# Nanobody swaps against a Pseudomonadota peptidoglycan-binding protein

Target sequence: MDGELMKGDDVRALQQALTDKGFPCGKVDGVFGVGTEAAVRAFQASEGDLLVDGEAGPRTLARLGLITDASLPSVLGAVDTGVVARILTGARITNIEANLPPLLDGLKHFGLTDKKMVLMALATIAAETAGFKPIDEGISRFNTSPRGHPFDLYDNRTDLGNRGVPDGASFKGRGYIQLTGRHNYREIGKQIGVDLEGNPDLANDPQTAGLILACFLKNHEVRIKTALLARDFRRARRAVNGGSHGLEAFTEAYKRGEPLL

Starting nanobody, numbered sequentially like the target: QVQLQESGGGLVQPGGSLRLSCAASGDIFGFILMGWYRQAPGHQRELVAVKYSGGYIFYTESVKGRFTISRDNARKMVYLQMNSLKPEDTAVYYCNAAEERRGEYGATPIDYWGQGTQVTVSS

A model of the two together, with the target as the first chain:
Amino acid sequence: MDGELMKGDDVRALQQALTDKGFPCGKVDGVFGVGTEAAVRAFQASEGDLLVDGEAGPRTLARLGLITDASLPSVLGAVDTGVVARILTGARITNIEANLPPLLDGLKHFGLTDKKMVLMALATIAAETAGFKPIDEGISRFNTSPRGHPFDLYDNRTDLGNRGVPDGASFKGRGYIQLTGRHNYREIGKQIGVDLEGNPDLANDPQTAGLILACFLKNHEVRIKTALLARDFRRARRAVNGGSHGLEAFTEAYKRGEPLL
Amino acid sequence: QVQLQESGGGLVQPGGSLRLSCAASGDIFGFILMGWYRQAPGHQRELVAVKYSGGYIFYTESVKGRFTISRDNARKMVYLQMNSLKPEDTAVYYCNAAEERRGEYGATPIDYWGQGTQVTVSS
């Protein structure tokens, strides 16, 4: 935590988790105040091996089940083609067979092997690509001007790090999470060890797409886990997309997967 | 919530002028486009004019030179000045805006529409 007073749904989920474990915060109101700090201290003291500092740091959040740590049981062994077909009912078996092994490799690489994060990955795919494969962004009025070149509205987007024609088409959305923009291709490429800026089409390669998704989920793990613990699927979905596109598909896939893993 | 409200429509003779206004209210994070569409009875809704956040402006051919789109960012207003109006300009005119809710690595555009304002050009 950065030391500022926390507010919002992340704090509400923390407060609920503490309350569920017998450490009441006063009100579950989404404001990290003195009541929440006291509950955090009490929880830390009860664990015996946590620093009692009143801060919801990574070890405290992991002990509350709000983020993944390496000691959590892996569910990767339970995730096979049949299970995925039951979770994503619209997906073709051949797509699952082609794309599931690289996806699981990516999740393992980033240590996202627990039930919540594996279900998050599958539900994200359900919301983004019903066919269980990485895809190109399609041409639309939001990315292409009338009678303009494909993706020309992205060409000069300096907020995306684009530098003019043909960067819009070169760094259009790709993969499970629709990675967009020269800057994002470069930065994710560094994190996964792939030159995506020089080879943007690789973002749809099954192995690379799996690493991109896992990398992104890892970078947002606290936010995602906080939302999933609160069973706030809208907030969990927003962590990937910023909005609620595909929320029904996301939520249904997550819920279908819960009893299977 | 973003809400768009049009005004300024009405009845006008051929050759006349109207100025349509669109007021945007609510939390606005950044429109990637703002524009005007129109729909005549029995026809599909069609683009009239759009201004993109980068400054590029497009007009459909039938209104080019006669219509002008502009923005007042301080008042959160978009305008369509319509000059030399013709009977074929008769339609319901809709204000449209889109914002880009950008997650860290990708984005979903969010599309907003007004309720429409009637423009009737008749002699």
């Amino acid at each position: 935590m950065d030391g500022e007073l926390m507010k919002g749904d992340d704090v509400r989920a923390l407060q609920q988790a503490l309350t569920d474990k017998g450490f009441p915060c006063g009100k579950v109101d989404g404001v990290f105040g003195v009541g929440t700090e006291a509950a955090v201290r009490a929880f830390q003291a009860s664990e015996g091996d946590l620093l009692v500092d009143g801060e919801a740091g990574p070890r405290t959040l992991a002990r509350l089940g709000l983020i993944t740590d390496a000691s959590l049981p892996s569910v990767l062994g339970a995730v096979d083609t049949g299970v995925v077909a039951r979770i994503l009912t619209g997906a073709r078996i051949t797509n699952i067979e082609a794309n599931l092994p690289p996806l699981l490799d990516g999740l393992k690489h980033f240590g996202l092997t627990d039930k919540k994060m594996v279900l998050m990955a599958l539900a994200t795919i359900a919301a983004e690509t019903a066919g269980f494969k990485p895809i190109d962004e399609g041409i639309s009025r939001f990315n292409t001007s009338p009678r303009g070149h494909p993706f020309d509205l992205y060409d000069n987007r300096t907020d995306l790090g684009n530098r003019g024609v043909p960067d819009g088409a070169s760094f259009k959305g790709r993969g499970y999470i629709q990675l967009t923009g020269r800057h994002n291709y470069r930065e994710i490429g560094k994190q996964i060890g792939v030159d995506l800026e020089g080879n943007p089409d690789l973002a749809n390669d099954p192995q690379t797409a799996g690493l991109i998704l896992a990398c992104f989920l890892k970078n947002h793990e606290v936010r995602i886990k906080t939302a999933l613990l609160a069973r706030d699927f809208r907030r969990a979905r927003r962590a990937v997309n910023g909005g609620s596109h595909g929320l029904e598909a996301f939520t249904e896939a997550y819920k279908r997967g819960e009893p299977l893993l | 919530q973003v809400q768009l409200q049009e005004s300024g429509g009405g009845l006008v003779q051929p050759g006349g002028s109207l100025r349509l206004s669109c007021a945007a209210s609510g939390d606005i994070f950044g429109f990637i486009l703002m524009g005007w569409y129109r729909q005549a009875p029995g026809h599909q809704r069609e683009l009239v004019a759009v201004k993109y956040s980068g400054g590029y402006i497009f007009y459909t051919e039938s209104v080019k030179g006669r219509f002008t789109i502009s923005r007042d960012n301080a008042r959160k207003m978009v305008y369509l000045q319509m000059n030399s109006l013709k009977p074929e300009d008769t339609a319901v005119y809709y204000c449209n805006a889109a914002e880009e809710r950008r997650g860290e690595y990708g984005a979903t555009p969010i599309d907003y529409w007004g309720q429409g304002t009637q423009v009737t050009v008749s002699s």

All structures and binding effects here come from structure prediction, so they are presumably reasonable guesses, but none was measured.

## D111H

The CDR3 swap D111H was predicted to impair binding severely. D111 had formed a salt bridge with the target's R141 and rested against its F142. The histidine variant could not be placed reliably, so its contacts were unknown, but losing the negative charge beside R141 was a likely cause.

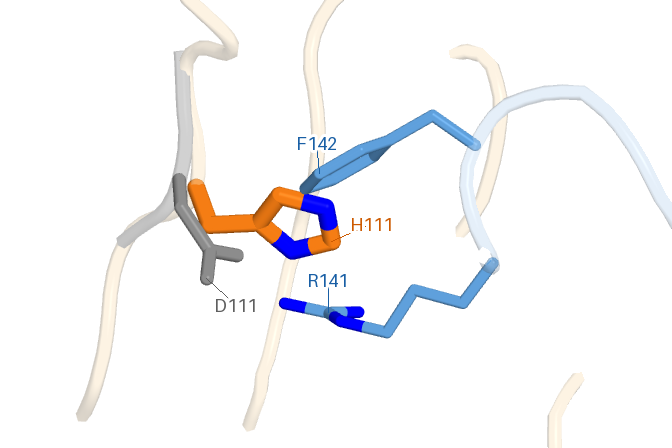
D111H near target R141 and F142, with the variant laid onto the earlier pose; the old side chain is gray, the new one orange and target residues blue. Here and below, any dashes link polar atoms that lie close in one sampled model; only those that persist from model to model count as bonds in the text.

## Y52R

Y52R, in CDR2, also underperformed badly in silico. The tyrosine had lain against target S145, P146 and L153, and no dependable binding arrangement emerged without it. A flexible, charged arginine was probably a poor substitute for a ring on this uncharged patch.

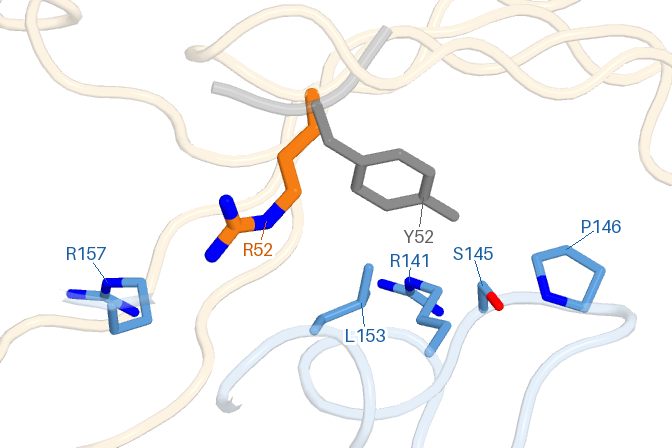
Y52R with target R141, S145, P146, L153 and R157.

## Y105K

With Y105K in CDR3, the nanobody was predicted to bind more weakly. Y105 had nestled among target I177, L179, N184, I188 and F216, with a backbone-to-backbone hydrogen bond to T180. Lysine kept that bond, added one to the I177 backbone and reached V240 and N241, but left N184 and I188. These gains apparently could not offset replacing a ring with a charge in a largely hydrophobic pocket.

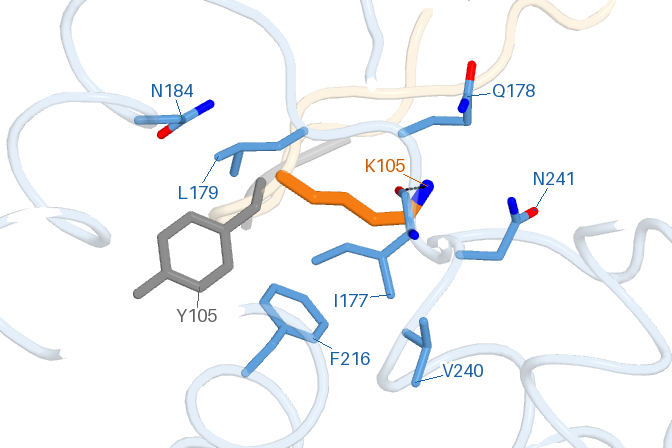
Y105K with target I177, Q178, L179, N184, F216, V240 and N241.

## A107L

The CDR3 swap A107L was predicted to improve binding. Alanine had made no consistent contact, whereas leucine packed against target Y154, L160 and T180, presumably filling unused space. Nearby, binder R102 gained a salt bridge to target D159 and a hydrogen bond to its backbone, and binder Y105 replaced E104 in a backbone hydrogen bond to target N184. This variant became the parent sequence, the basis for further swaps.

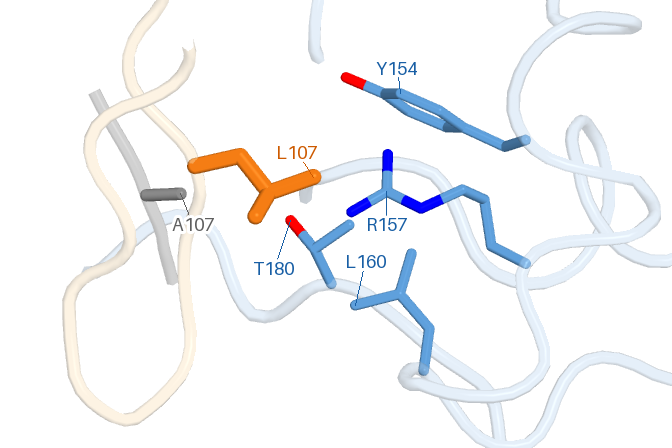
A107L with target Y154, R157, L160 and T180.

## L33F

L33F, in CDR1, left predicted binding essentially unchanged. Leucine had only grazed target R141 and F142, and phenylalanine packed against both. The contacts did not explain why this closer fit brought no benefit, and L33 was retained.

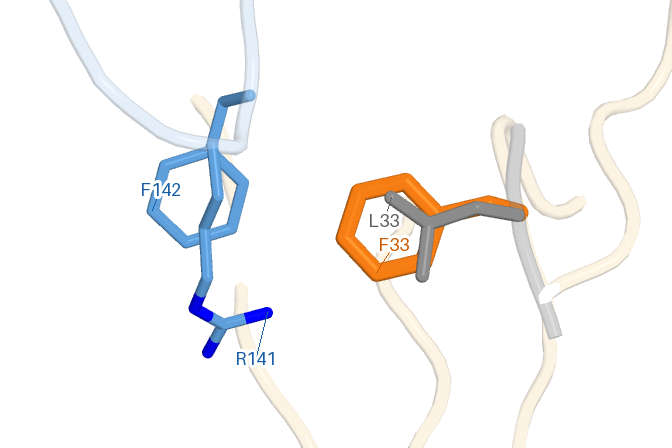
L33F with target R141 and F142.

## L107E

The L107E variant was predicted to bind far more weakly than the parent sequence. Glutamate gave up the leucine's packing against target Y154, L160 and T180, and merely brushed N241. The salt bridge from binder R102 to target D159 also disappeared. A carboxylate is costly to bury without a partner, which may have disfavored the parent's arrangement.

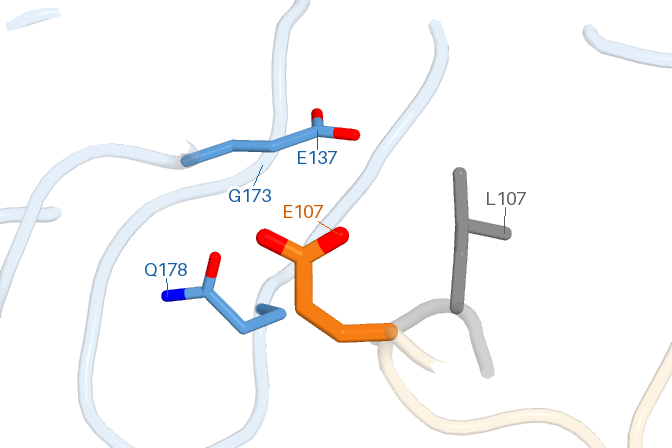
L107E with target E137, G173 and Q178, with the old binder laid onto the new pose.

## F58D

In CDR2, F58D underperformed the parent sequence in silico. Phenylalanine had covered target P146 and R147. Aspartate still touched P146 and formed a salt bridge with R147, while binder Y52 lost contact with target S145. An exposed charge pair competes with water, and this one was probably worth less than the ring's broad surface.

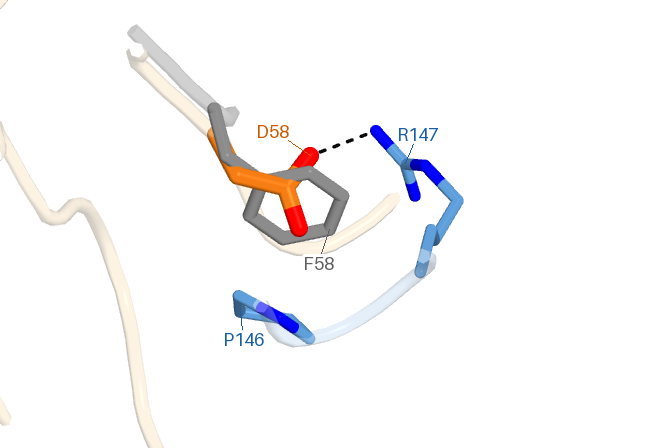
F58D with target P146 and R147.

## I32E

A large predicted loss of binding followed the CDR1 swap I32E. In the parent sequence, isoleucine had only lightly touched target F142, and the variant yielded no trustworthy placement. A charge beside that aromatic ring may have been unfavorable, though so slight a contact did not explain the size of the loss.

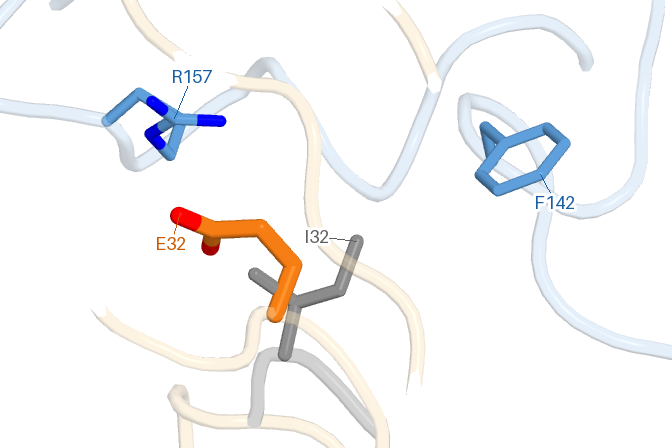
I32E with target F142 and R157.

## L107W

L107W was predicted to impair binding sharply. Tryptophan kept the packing against target Y154 and T180 and added a hydrogen bond to Y154, but lost L160. Binder R102 also lost its hydrogen bond to the target's D159 backbone. The rigid indole was probably too bulky for the space that leucine had filled.

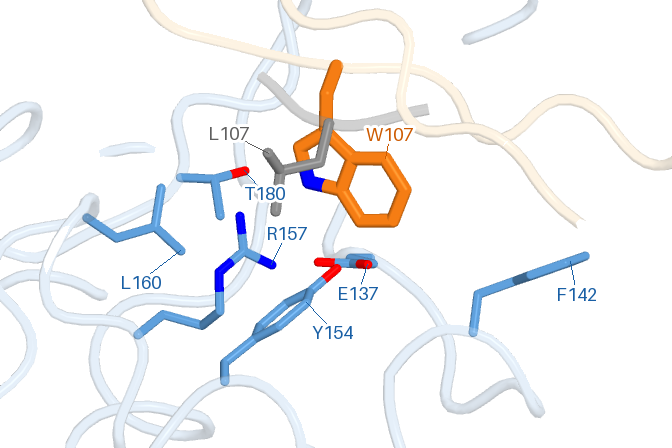
L107W with target E137, F142, Y154, R157, L160 and T180.

## L107I

The L107I variant performed on a par with the parent sequence in silico. Isoleucine packed against target Y154 and T180 but not L160, suggesting that a medium-sized aliphatic side chain mattered more than that particular contact. Leucine stayed.

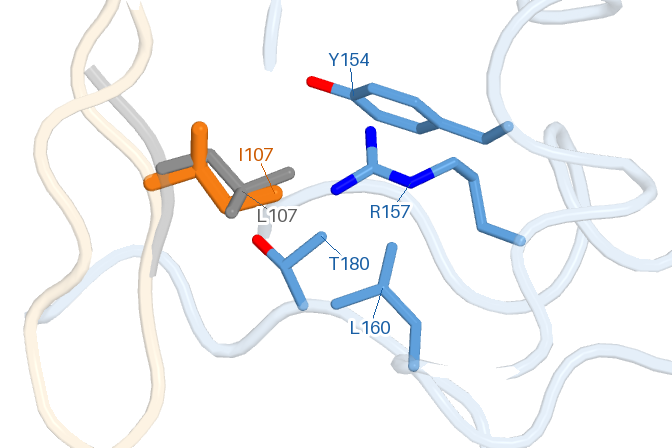
L107I with target Y154, R157, L160 and T180.

## N96E

At the base of CDR3, N96E was predicted to weaken binding. The asparagine's hydrogen bond to target R141 became a salt bridge, and binder Y52 lost contact with target S145. Since binder D111 already paired with R141, a second carboxylate may have added little attraction for the cost of shedding its water.

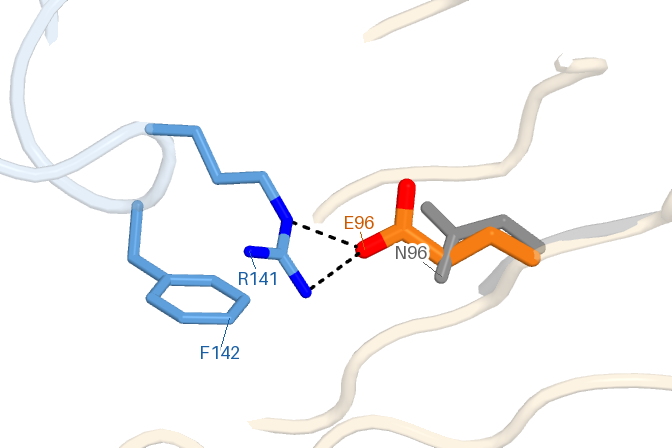
N96E with target R141 and F142.

## R102Y

The CDR3 variant R102Y was predicted to bind more weakly. Arginine had made a salt bridge to target D159 and a hydrogen bond to its backbone, while lying near the like-charged R157. Tyrosine lost these interactions and only skimmed target N241 and G242. The contacts alone could not show whether the lost bonds or the bulky ring were responsible.

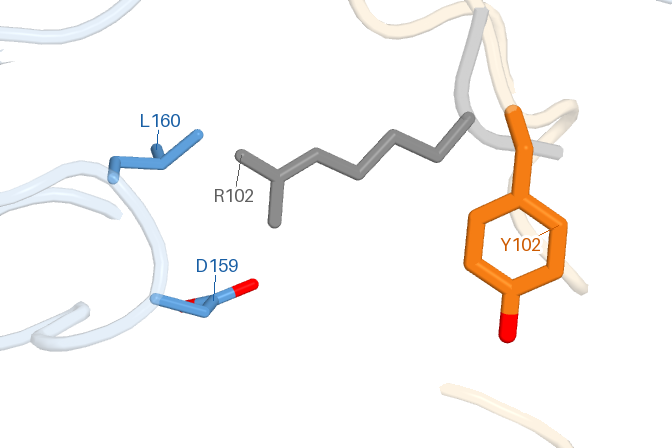
R102Y with target D159 and L160.

## G106P

G106P, also in CDR3, made no appreciable difference to predicted binding. Glycine had lightly touched target Q178 and T180, and proline added only a faint contact with I177. The backbone hydrogen bond to target N184 passed from binder Y105 back to E104. The loop seemed to tolerate a stiffer residue without benefiting, and glycine was kept.

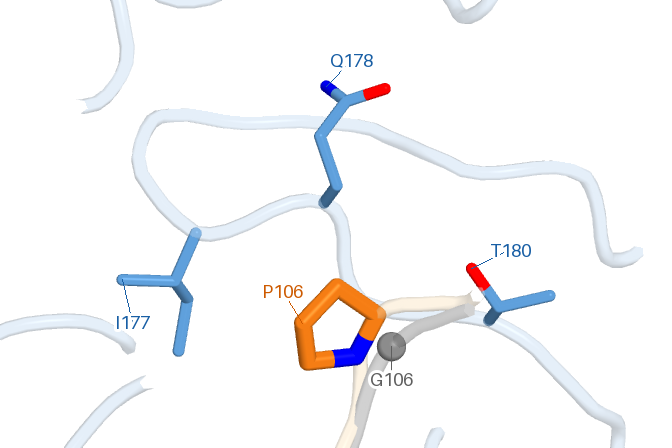
G106P with target I177, Q178 and T180.

## D111I

D111I underperformed in silico. Isoleucine lost the salt bridge to target R141 and made only glancing contact with S140 and F142. Binder N96 lost its hydrogen bond to R141 too, and Y105 slipped off target I177. New contacts from binder L33 and Y52 to R141, and from E100 to F142, apparently did not compensate. As with histidine, the missing negative charge was a plausible cause.

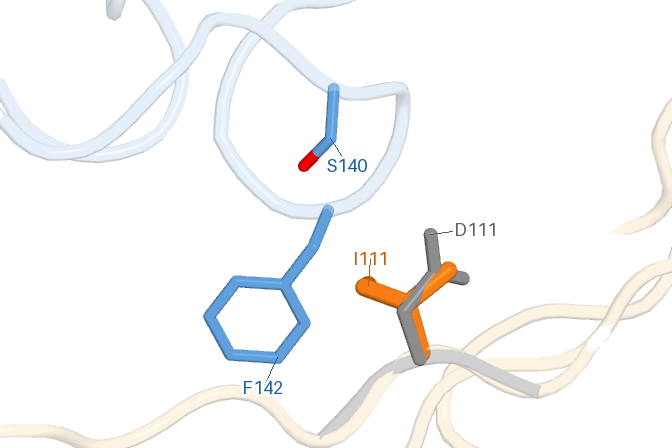
D111I with target S140 and F142, with the old binder laid onto the new pose.

## R102N

The R102N variant was predicted to bind about as tightly as the parent sequence, which kept its arginine. Asparagine gave up both bonds to target D159, escaped the like charge of R157 and scarcely touched N241. Those bonds therefore looked dispensable, perhaps because repulsion had offset them, and tyrosine's poorer showing more likely reflected its bulk or aromatic character.

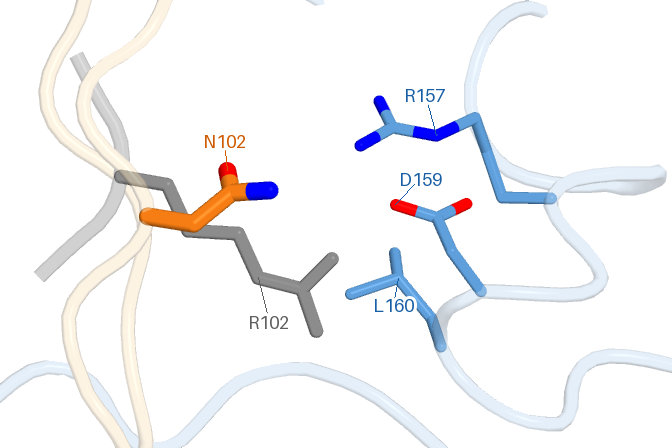
R102N with target R157, D159 and L160.

## P109F

With P109F in CDR3, the nanobody was predicted to bind more tightly. Proline had packed against target F142 alone, whereas phenylalanine reached both F142 and Y154. The ring probably helped by joining two aromatic surfaces, one already contacted by binder L107, into a continuous hydrophobic patch. This variant became the parent sequence.

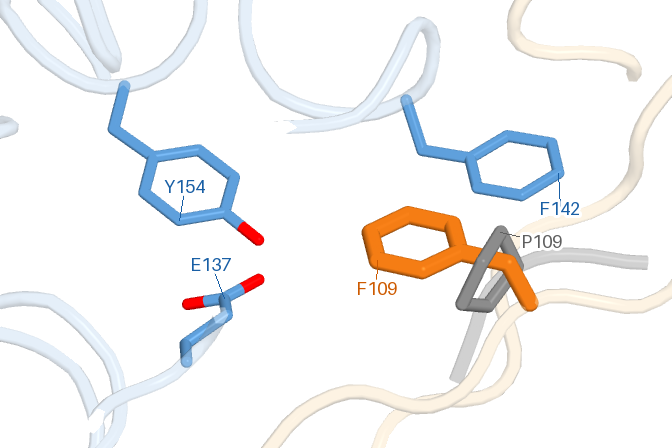
P109F with target E137, F142 and Y154.

## D111E

D111E had a neutral predicted effect on binding, and aspartate was retained. Glutamate preserved both the salt bridge to target R141 and the packing against F142. Alongside the histidine and isoleucine variants, this suggested that negative charge mattered here more than exact length.

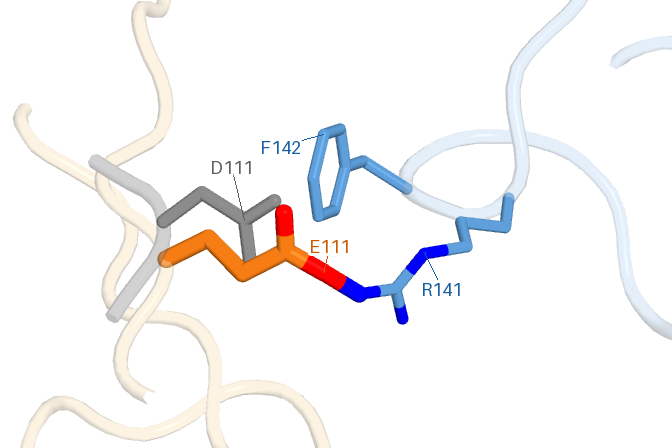
D111E with target R141 and F142.

## The resulting design and the target's preferences

The best design carried A107L and P109F. It far outperformed the starting nanobody in silico, and its interface was modelled with confidence.

Final sequence: QVQLQESGGGLVQPGGSLRLSCAASGDIFGFILMGWYRQAPGHQRELVAVKYSGGYIFYTESVKGRFTISRDNARKMVYLQMNSLKPEDTAVYYCNAAEERRGEYGLTFIDYWGQGTQVTVSS

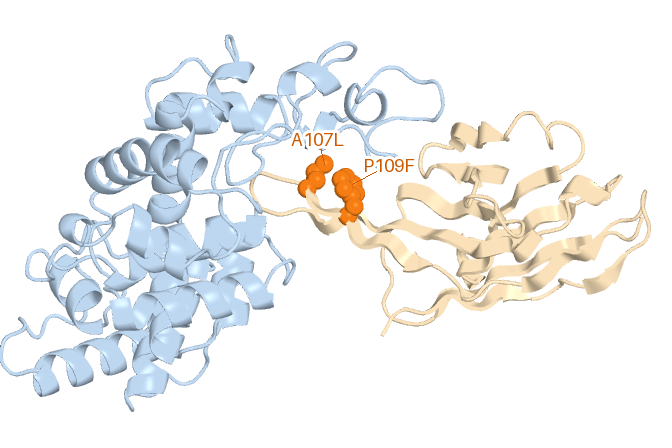
The final complex, with the target pale blue, the binder pale orange and the side chains that differ from the start as orange spheres.

The predictions favored hydrophobic coverage of the target's F142 and Y154 by CDR3, with leucine or isoleucine at binder position 107 and phenylalanine at 109. They also favored keeping the binder's existing rings: Y105 in the pocket formed by target I177, L179, I188 and F216, and Y52 and F58 around target P146. Target R141 was best served by an acidic residue at binder position 111 together with the neutral hydrogen-bonding N96. Binder positions 33 and 106 tolerated the swaps tried, and 102 accepted arginine or asparagine.

The predictions argued against removing the acid at 111, adding a second one at 96, or placing tryptophan at 107 or tyrosine at 102. Above all, they disfavored charges in place of the hydrophobic or aromatic residues at binder positions 32, 52, 58, 105 and 107, even where a new salt bridge or hydrogen bond formed.